The site on this corrinoid adenosyltransferase, from the Microgenomates group, poses a problem of mixed chemistry. Acidic, basic and hydrophobic side chains lie close together on helices and an adjoining loop, so a binder must cover nonpolar surface without stranding polar groups away from water.

Target sequence: MSIYTKTGDKGMTSIFGGKRVPKSAIQIEAIGAVDEASSFLGFALGAEVDKTTRKRLSDIQHDLYQLMGYLAGVKLQDKELMARVSFLEKEIDCMEKALPKLTRFILPQGSEASVRLHLARVAVRRAERQVVHFLKNSQEKLAGSATILQYLNRLSDYLFVLARTFNRGEKIT

Starting antibody Fv: VH: EVQLVESGGGLVQPGKSLKLSCEASGFTLRLYDMHWVRQAPGRGLESVAYIKKRDGSTKYADAVKGRFTVSRDNAKNLLFLQMNILKSEDTAMYYCARGDTILQYWGQGTMVTVSS VL: DIQMTQSPSSLPASLGDRVTINCQASQDTEDDLNWYQQKPGKAPKLLIYYDNIRLDGVPSRFSGSGSGRDSSFTISSLESEDIGSYYCQQKNDGPVTFGPGTKLEIK

Computed backbone of the complex, before any changes:
């Protein structure tokens, strides 16, 4: 990991002036945050969830794997990622039609599935911040960066709504 | 493809009301923060109204508080701006825009002229 | 109540020039700034977000720097299609705040 930085990066600081993170290390941290979010989705898959939810979470893990590739420099297929955003939007709409309208803040508590989904949600939100941090400090132009951030933002909304469906004790279809 | 199309502008007398519409396509309007931004002729951009994604809470610029109301029809994917007690200072091109943190997508605008 | 200033308000420049536009908020909010280009008769177009991230399709001659309260926007080598007005914008909770704009003209 540290060996991948071969540039004359002038952003390095002295070892006595407080720790600074090289730009390549910031890239690794962003990828790692996405990977952590995927691991928390795997943790949610360990709870009792319906077959449809298992498929959706697995598909999202594949999306996150692809995002790690994009952050590492693999060419982004923007239309494919936009289609995944549209999918999440449709799923949020569908689930929220069956849920009581929220008029106040909800604490992330409830069934085992719901709690694990909330952990995945906050990990996704942390990954979004790390991706922004990487993008602001990268000299490398990353195509489709706005779409990546849009996906992560929508995914956190999706996980919030999905977690709500497991707190109601109702069958999820 | 994301598109925003404003309509409902026109000539109106001071003290009267006008309702603007913004038709959204290519995305689910309820799931995004939506903004109304205006620009008086020869002047800069001024944000006037905001409706938050999902919960629909609203905020307004001081100049329009109590006179303007933003709303949406989620089933029809429409955003509205109800403008009451119009003043000559409200004469502007009115844009709707989509964004959470950034205003990436804009409509082409609809002109509102408030004149006797 | 955040007030934004931009300097200069009007900027005559020659093709090939390096052009810099400055933006300052009245308060240090530490919020990131966005930069927009508006050509006459057209809607604004986002160029730069989070202070320095270029939107896809924005030429590399456009760049941003700085943070929150003090930010700048640079065109490294002015081209004829860059004529227009430029606005900074600071995110708020709710309605956003735009700078007053800078009109960029070819001499």
């Amino acid at each position: 990991m540290s060996i991948y930085t071969k540039t004359g990066d002038k952003g390095m600081t002295s070892i006595f002036g407080g720790k600074r993170v090289p730009k390549s290390a910031i890239q690794i941290e962003a990828i790692g945050a996405v990977d952590e979010a995927s691991s928390f989705l795997g943790f949610a898959l360990g709870a009792e969830v319906d077959k449809t939810t298992r498929k959706r979470l697995s598909d999202i893990q594949h999306d996150l794997y692809q995002l790690m590739g994009y952050l590492a420099g693999v060419k982004l297929q923007d239309k494919e990622l936009m289609a995944r955003v549209s999918f999440l939007e449709k799923e949020i709409d569908c689930m929220e039609k069956a849920l009581p309208k929220l008029t106040r803040f909800i604490l992330p508590q409830g069934s085992e599935a719901s709690v694990r989904l909330h952990l995945a949600r906050v990990a996704v939100r942390r990954a979004e911040r790390q991706v922004v941090h990487f993008l602001k400090n990268s000299q490398e132009k990353l195509a489709g960066s706005a779409t990546i951030l849009q996906y992560l933002n929508r995914l956190s909304d999706y996980l919030f709504v999905l977690a709500r469906t497991f707190n109601r004790g109702e069958k999820i279809t | 493809e994301v598109q925003l199309v404003e309509s409902g502008g026109g000539l109106v007398q001071p003290g009267k009301s006008l309702k603007l519409s913004c038709e959204a396509s290519g995305f689910t309007l309820r799931l995004y923060d939506m903004h109304w931004v205006r620009q008086a002729p020869g002047r800069g951009l001024e944000s006037v109204a905001y409706i938050k994604k999902r919960d629909g809470s609203t905020k307004y610029a001081d100049a329009v508080k109590g006179r303007f109301t933003v709303s949406r029809d989620n089933a029809k994917n429409l955003l509205f701006l109800q403008m009451n007690i119009l003043k000559s200072e409200d004469t502007a091109m009115y844009y709707c825009a989509r964004g959470d943190t950034i205003l990436q997508y804009w409509g082409q605008g609809t002109m509102v002229t408030v004149s006797s | 109540d955040i007030q934004m200033t931009q300097s200069p308000s009007s900027l005559p420049a020659s093709l090939g020039d390096r052009v810099t536009i400055n933006c300052q908020a009245s308060q240090d909010t530490e919020d990131d700034l966005n930069w927009y280009q508006q050509k006459p008769g057209k809607a604004p177009k986002l160029l730069i977000y989070y202070d320095n991230i270029r939107l896809d399709g924005v030429p590399s001659r456009f760049s941003g720097s700085g943070s929150g309260r003090d930010s700048s926007f640079t065109i490294s080598s002015l081209e004829s299609e860059d004529i227009g007005s430029y606005y900074c914008q600071q995110k708020n909770d709710g309605p956003v705040t735009f700078g007053p704009g800078t009109k960029l003209e070819i001499k």

All structures and gains or losses in binding here come from computation, and none has been checked by experiment. Antibody residues are marked HC (heavy chain) or LC (light chain) and numbered sequentially along each chain; unmarked residues belong to the target. Each candidate is compared with the baseline, the best design so far.

Q: What happens with glutamine in place of HC Asp100 and serine in place of LC Tyr49?

A: The candidate is predicted to bind far more weakly. In CDR-H3, the aspartate hydrogen-bonds to Asn153 and forms a salt bridge with Arg154, while the framework tyrosine bonds to Ser145 and the Ala146 backbone. No reliable complex emerges, but lost charge and shorter reach are plausible causes.

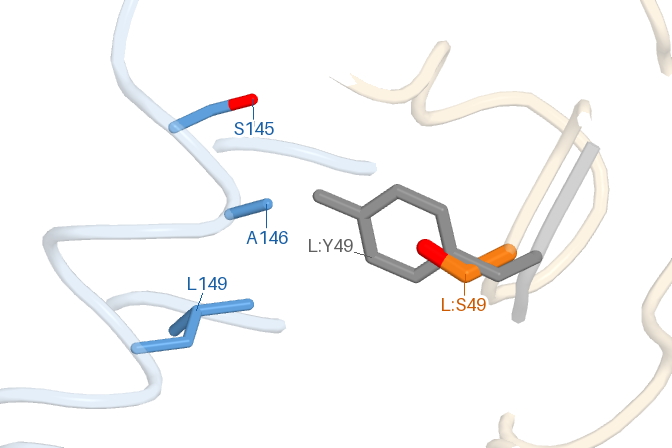
Serine (orange) in place of LC Tyr49 (gray), with the target's Ser145, Ala146 and Leu149 in blue. Dashes in these pictures mark polar contacts in a single prediction; the text counts only contacts that most of the models share.

Q: How about tryptophan in place of HC Thr28, alanine in place of HC Leu31 and lysine in place of LC Leu55?

A: These mutations are expected to reduce affinity sharply. In CDR-H1, the threonine's backbone bonds to Glu89 and the leucine covers Glu89 and Ile92; LC Leu55 only grazes Lys141 and Ala146. Alanine would offer less hydrophobic cover, though the new placement is too uncertain to confirm this.

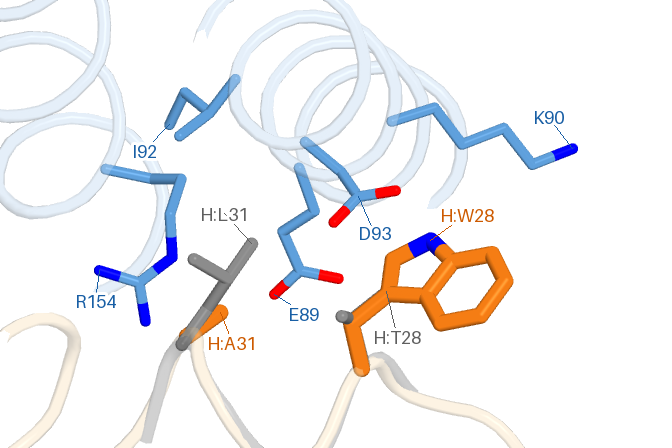
Tryptophan at HC 28 and alanine at HC 31, near Glu89, Ile92 and Asp93.

Q: What follows from leucine in place of HC Asp100, arginine in place of LC Tyr49 and aspartate in place of LC Tyr50?

A: Much weaker binding is predicted, with no trustworthy arrangement to inspect. Leucine cannot pair with Arg154, and charged side chains replace two rings, including LC Tyr50 of CDR-L2, which rests on Val132 and Lys136. Any of these could be costly.

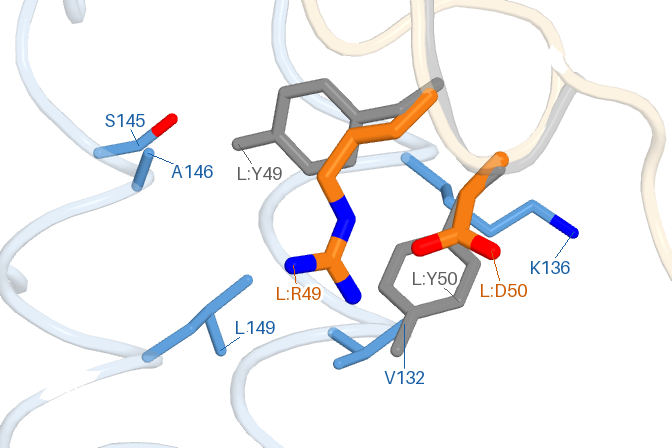
Arginine at LC 49 and aspartate at LC 50, near Val132, Lys136 and Ser145.

Q: What about glycine in place of HC Arg98 and phenylalanine in place of LC Tyr50?

A: This pair is expected to enhance affinity and becomes the baseline. The CDR-H3 arginine merely brushes Gln150, and glycine makes no lasting contact. Phenylalanine keeps the packing on Val132 and Lys136 and adds a backbone hydrogen bond to Lys136. The tyrosine hydroxyl thus seems dispensable, although neither mutation can be credited alone.

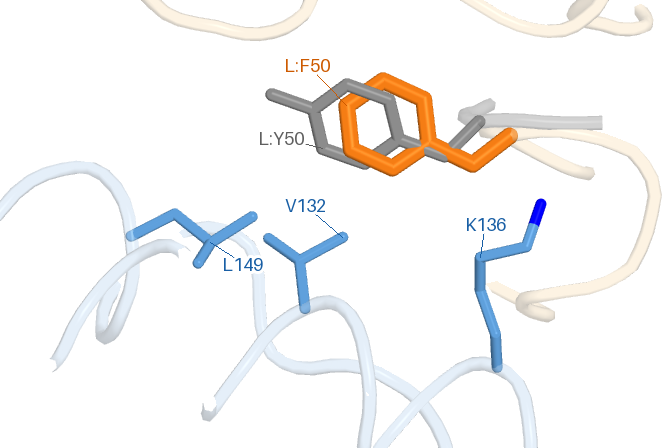
Phenylalanine in place of LC Tyr50, beside Val132, Lys136 and Leu149.

Q: How does CDR-L2 respond to arginine in place of LC Asn52 and threonine in place of LC Ile53?

A: Binding is predicted to weaken. Arginine preserves the hydrogen bond to the Lys136 backbone, but threonine hardly reaches Leu135, where isoleucine packs against both Leu135 and Lys136. A smaller, polar side chain probably suits this patch less well.

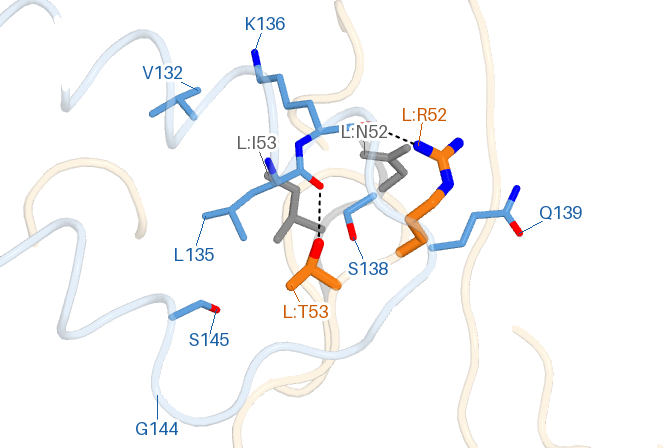
Arginine at LC 52 and threonine at LC 53, near Leu135 and Lys136.

Q: What comes of serine in place of HC Arg30, glutamate in place of HC Asp100 and phenylalanine in place of HC Ile102?

A: Together they are expected to reduce affinity. Serine gives up the CDR-H1 salt bridges to Asp93 and Glu96, a likely cost. Glutamate still bonds to Asn153 and Arg154, while phenylalanine loses the isoleucine's faint contact with Ala146.

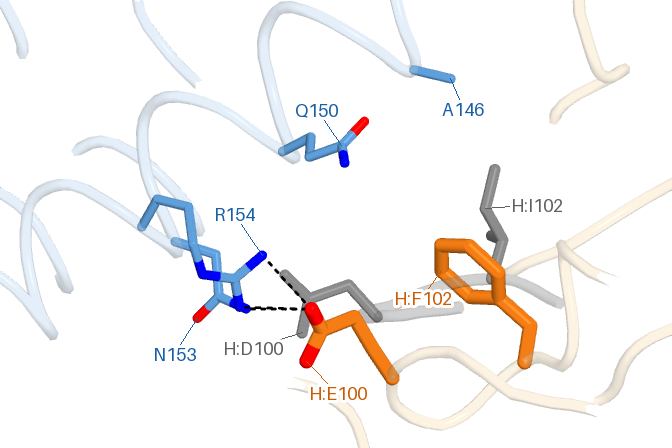
Glutamate at HC 100 and phenylalanine at HC 102, near Ala146, Asn153 and Arg154.

Q: And phenylalanine in place of HC Tyr32, with asparagine in place of LC Arg54?

A: The candidate is predicted to bind more weakly. The CDR-H1 tyrosine hydrogen-bonds to Glu89 and Gln150, whereas phenylalanine only skims them, suggesting that this hydroxyl matters. In CDR-L2, asparagine trades a backbone bond with Gly144 for packing on Lys141.

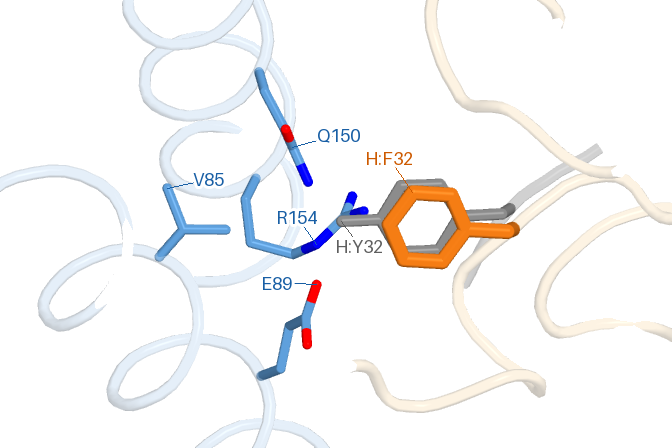
Phenylalanine in place of HC Tyr32, near Glu89, Gln150 and Arg154.

Q: What if the mutations are glutamate in place of HC Asp100 and tyrosine in place of LC Phe50?

A: A large drop in affinity is expected. Both residues keep their predecessors' contacts, so these do not explain it. Elsewhere, HC Thr101 loses hydrogen bonds to Glu128 and Asn153, and LC Asp32 its salt bridge to Lys136, perhaps reflecting a shifted fit.

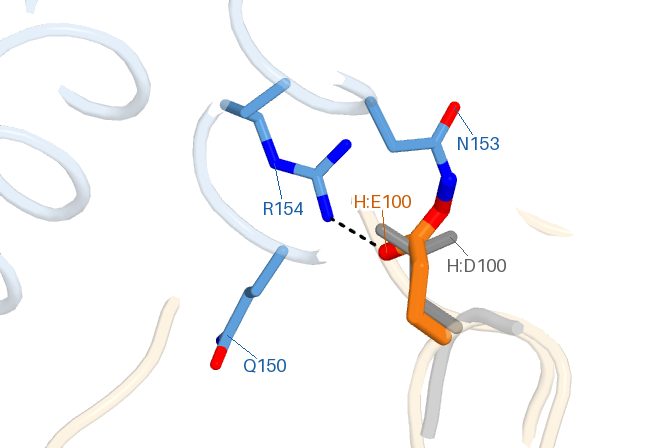
Glutamate in place of HC Asp100, beside Gln150, Asn153 and Arg154.

Q: What results from lysine in place of HC Ile102 and threonine in place of LC Ile53?

A: Predicted binding is far weaker, and the antibody finds no dependable position. Threonine may again leave Leu135 poorly covered, while lysine introduces a charge where the CDR-H3 isoleucine lightly meets nonpolar Ala146.

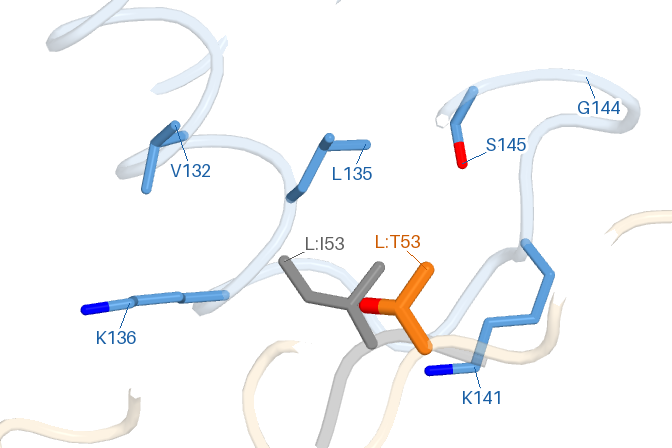
Threonine in place of LC Ile53, near Val132, Leu135 and Lys136.

Q: How about tryptophan in place of LC Arg54 and asparagine in place of LC Leu55?

A: The candidate is predicted to bind more tightly, making it the baseline. Tryptophan exchanges the Gly144 backbone bond for packing on Lys141, whose long aliphatic stem may suit a broad ring. Asparagine makes less contact with Ala146 than leucine, but LC Tyr49 gains packing and a hydrogen bond there, and LC Asp56 bonds to the Gly144 backbone.

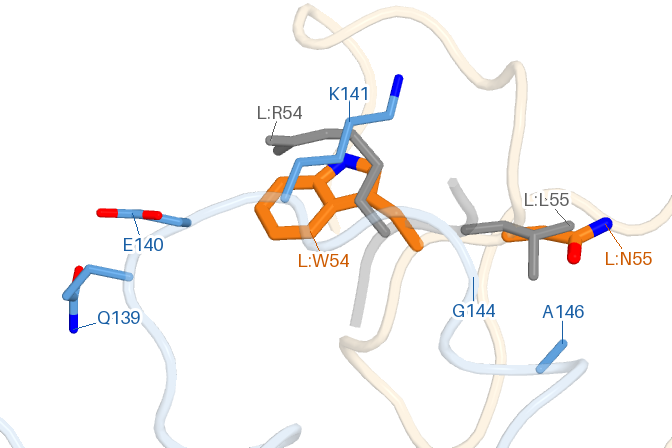
Tryptophan at LC 54 and asparagine at LC 55, near Lys141, Gly144 and Ala146.

Q: What happens with isoleucine in place of HC Leu31, arginine in place of HC Gly98 and tyrosine in place of LC Phe50?

A: Affinity is expected to stay about the same, so the baseline stands. Isoleucine extends the packing on Glu89 and Ile92 to Asp93 and Arg154, arginine brushes Gln150, and tyrosine matches phenylalanine's contacts. HC Thr28 loses its side-chain hold on Glu89, so gains and losses may cancel.

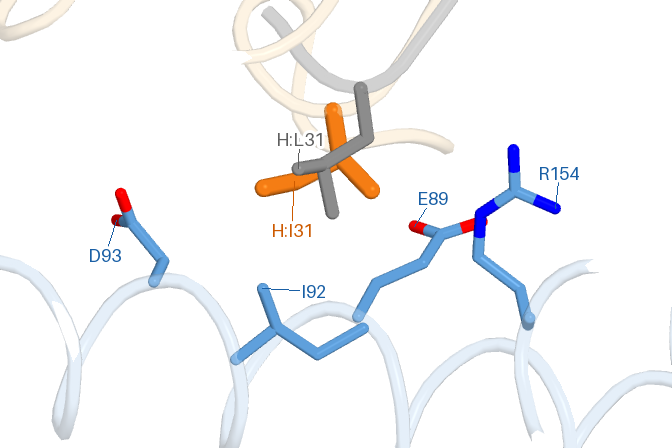
Isoleucine in place of HC Leu31, near Glu89, Ile92, Asp93 and Arg154.

Q: What about isoleucine in place of HC Thr28, arginine in place of HC Gly98 and leucine in place of LC Asn55?

A: These mutations are expected to enhance affinity, and all three are carried forward. Isoleucine loses threonine's side-chain hydrogen bond to Glu89 but keeps the backbone one, and its packing spreads to Lys90 and Asp93. The restored arginine and leucine make only glancing contacts, so that broader packing is a plausible, though not isolated, source of the gain.

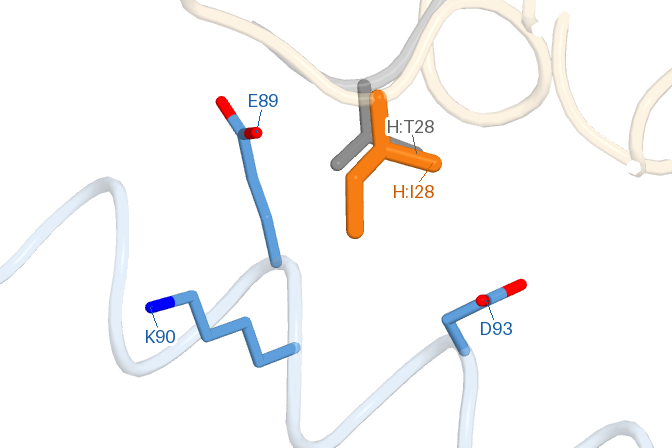
Isoleucine in place of HC Thr28, beside Glu89, Lys90 and Asp93.

Q: What follows from isoleucine in place of LC Phe50, serine in place of LC Asn52 and glycine in place of LC Asp56?

A: The candidate is predicted to bind much more weakly. Isoleucine still packs on Val132 but loses the backbone bond to Lys136, while serine keeps asparagine's hydrogen bond. Glycine removes a like-charge approach to Asp78, yet also abandons Ala143 and Gly144, possibly loosening the hold on that loop.

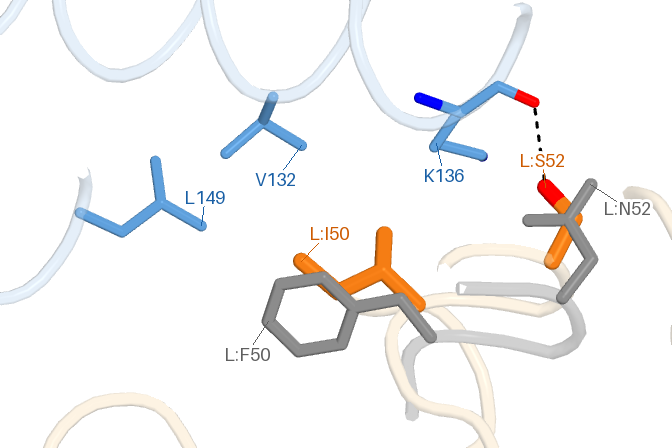
Isoleucine at LC 50 and serine at LC 52, near Val132 and Lys136.

Q: And glutamate in place of LC Trp54, with tyrosine in place of LC Asp56?

A: This pair is expected to reduce affinity greatly. Glutamate packs on Lys141 without forming a salt bridge, and tyrosine retains Ala143 but loses the Gly144 hydrogen bond. Giving up the tryptophan's broad surface may outweigh any relief from repulsion with Asp78.

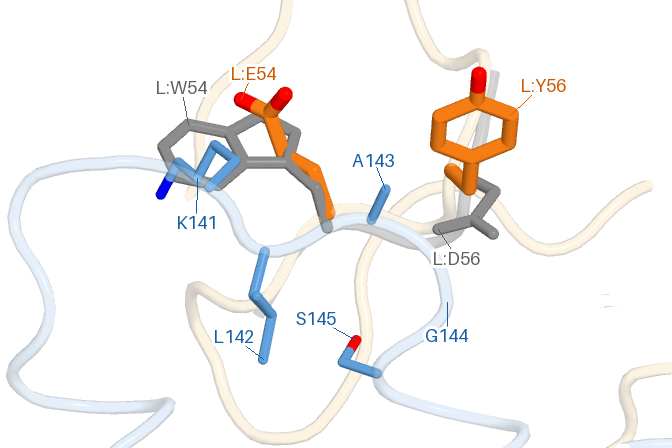
Glutamate at LC 54 and tyrosine at LC 56, near Lys141, Ala143 and Gly144.

Q: What comes of asparagine in place of HC Arg30, tyrosine in place of HC Thr101 and phenylalanine in place of LC Tyr49?

A: Far weaker binding is predicted. Asparagine forfeits the salt bridges to Asp93 and Glu96. Tyrosine replaces a hydrogen bond to Asn153 with packing on Leu149 and Asn153, and phenylalanine loses the Ser145 bond, moving from Leu149 to Ala146. The added packing apparently cannot replace these polar links.

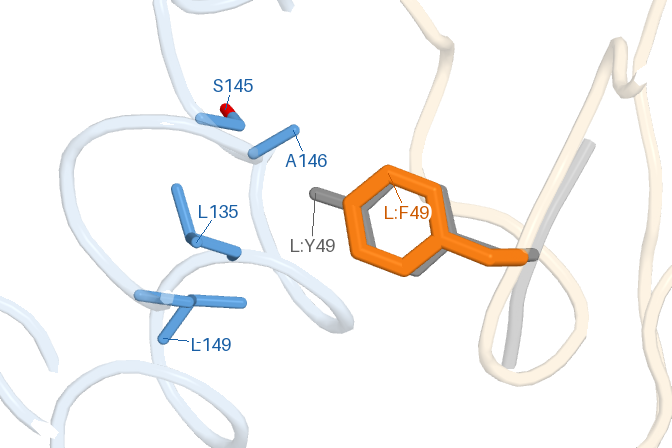
Phenylalanine in place of LC Tyr49, near Ser145, Ala146 and Leu149.

The best design overall has isoleucine in place of HC Thr28, phenylalanine in place of LC Tyr50 and tryptophan in place of LC Arg54. Its interface is modelled with confidence, and it is predicted to bind far more tightly than the starting antibody.

Final sequence: VH: EVQLVESGGGLVQPGKSLKLSCEASGFILRLYDMHWVRQAPGRGLESVAYIKKRDGSTKYADAVKGRFTVSRDNAKNLLFLQMNILKSEDTAMYYCARGDTILQYWGQGTMVTVSS VL: DIQMTQSPSSLPASLGDRVTINCQASQDTEDDLNWYQQKPGKAPKLLIYFDNIWLDGVPSRFSGSGSGRDSSFTISSLESEDIGSYYCQQKNDGPVTFGPGTKLEIK

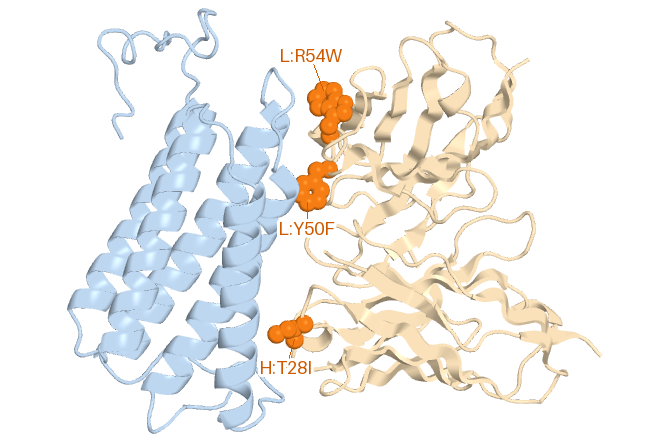
The final complex, with the target pale blue, the binder pale orange and the side chains that differ from the start as orange spheres.

The predictions favor keeping the polar anchors: arginine at HC 30 for Asp93 and Glu96, aspartate at HC 100 for Arg154, and tyrosine at HC 32 for Glu89 and Gln150 and at LC 49 for Ser145. Untested but present throughout the comparison of start and finish are salt bridges from HC Lys53 to Asp157, HC Arg54 to Glu96, and LC Asp32 and LC Asp51 to Lys136.

Around these, they favor aliphatic side chains at HC 28, HC 31 and LC 53, a ring at LC 50 over Val132, and tryptophan at LC 54 against Lys141. Because mutations come in groups, each preference is an inference. The computed results argue against removing paired charges or bonded hydroxyls, lengthening HC Asp100, replacing LC Asp56, or putting small polar side chains against Leu135.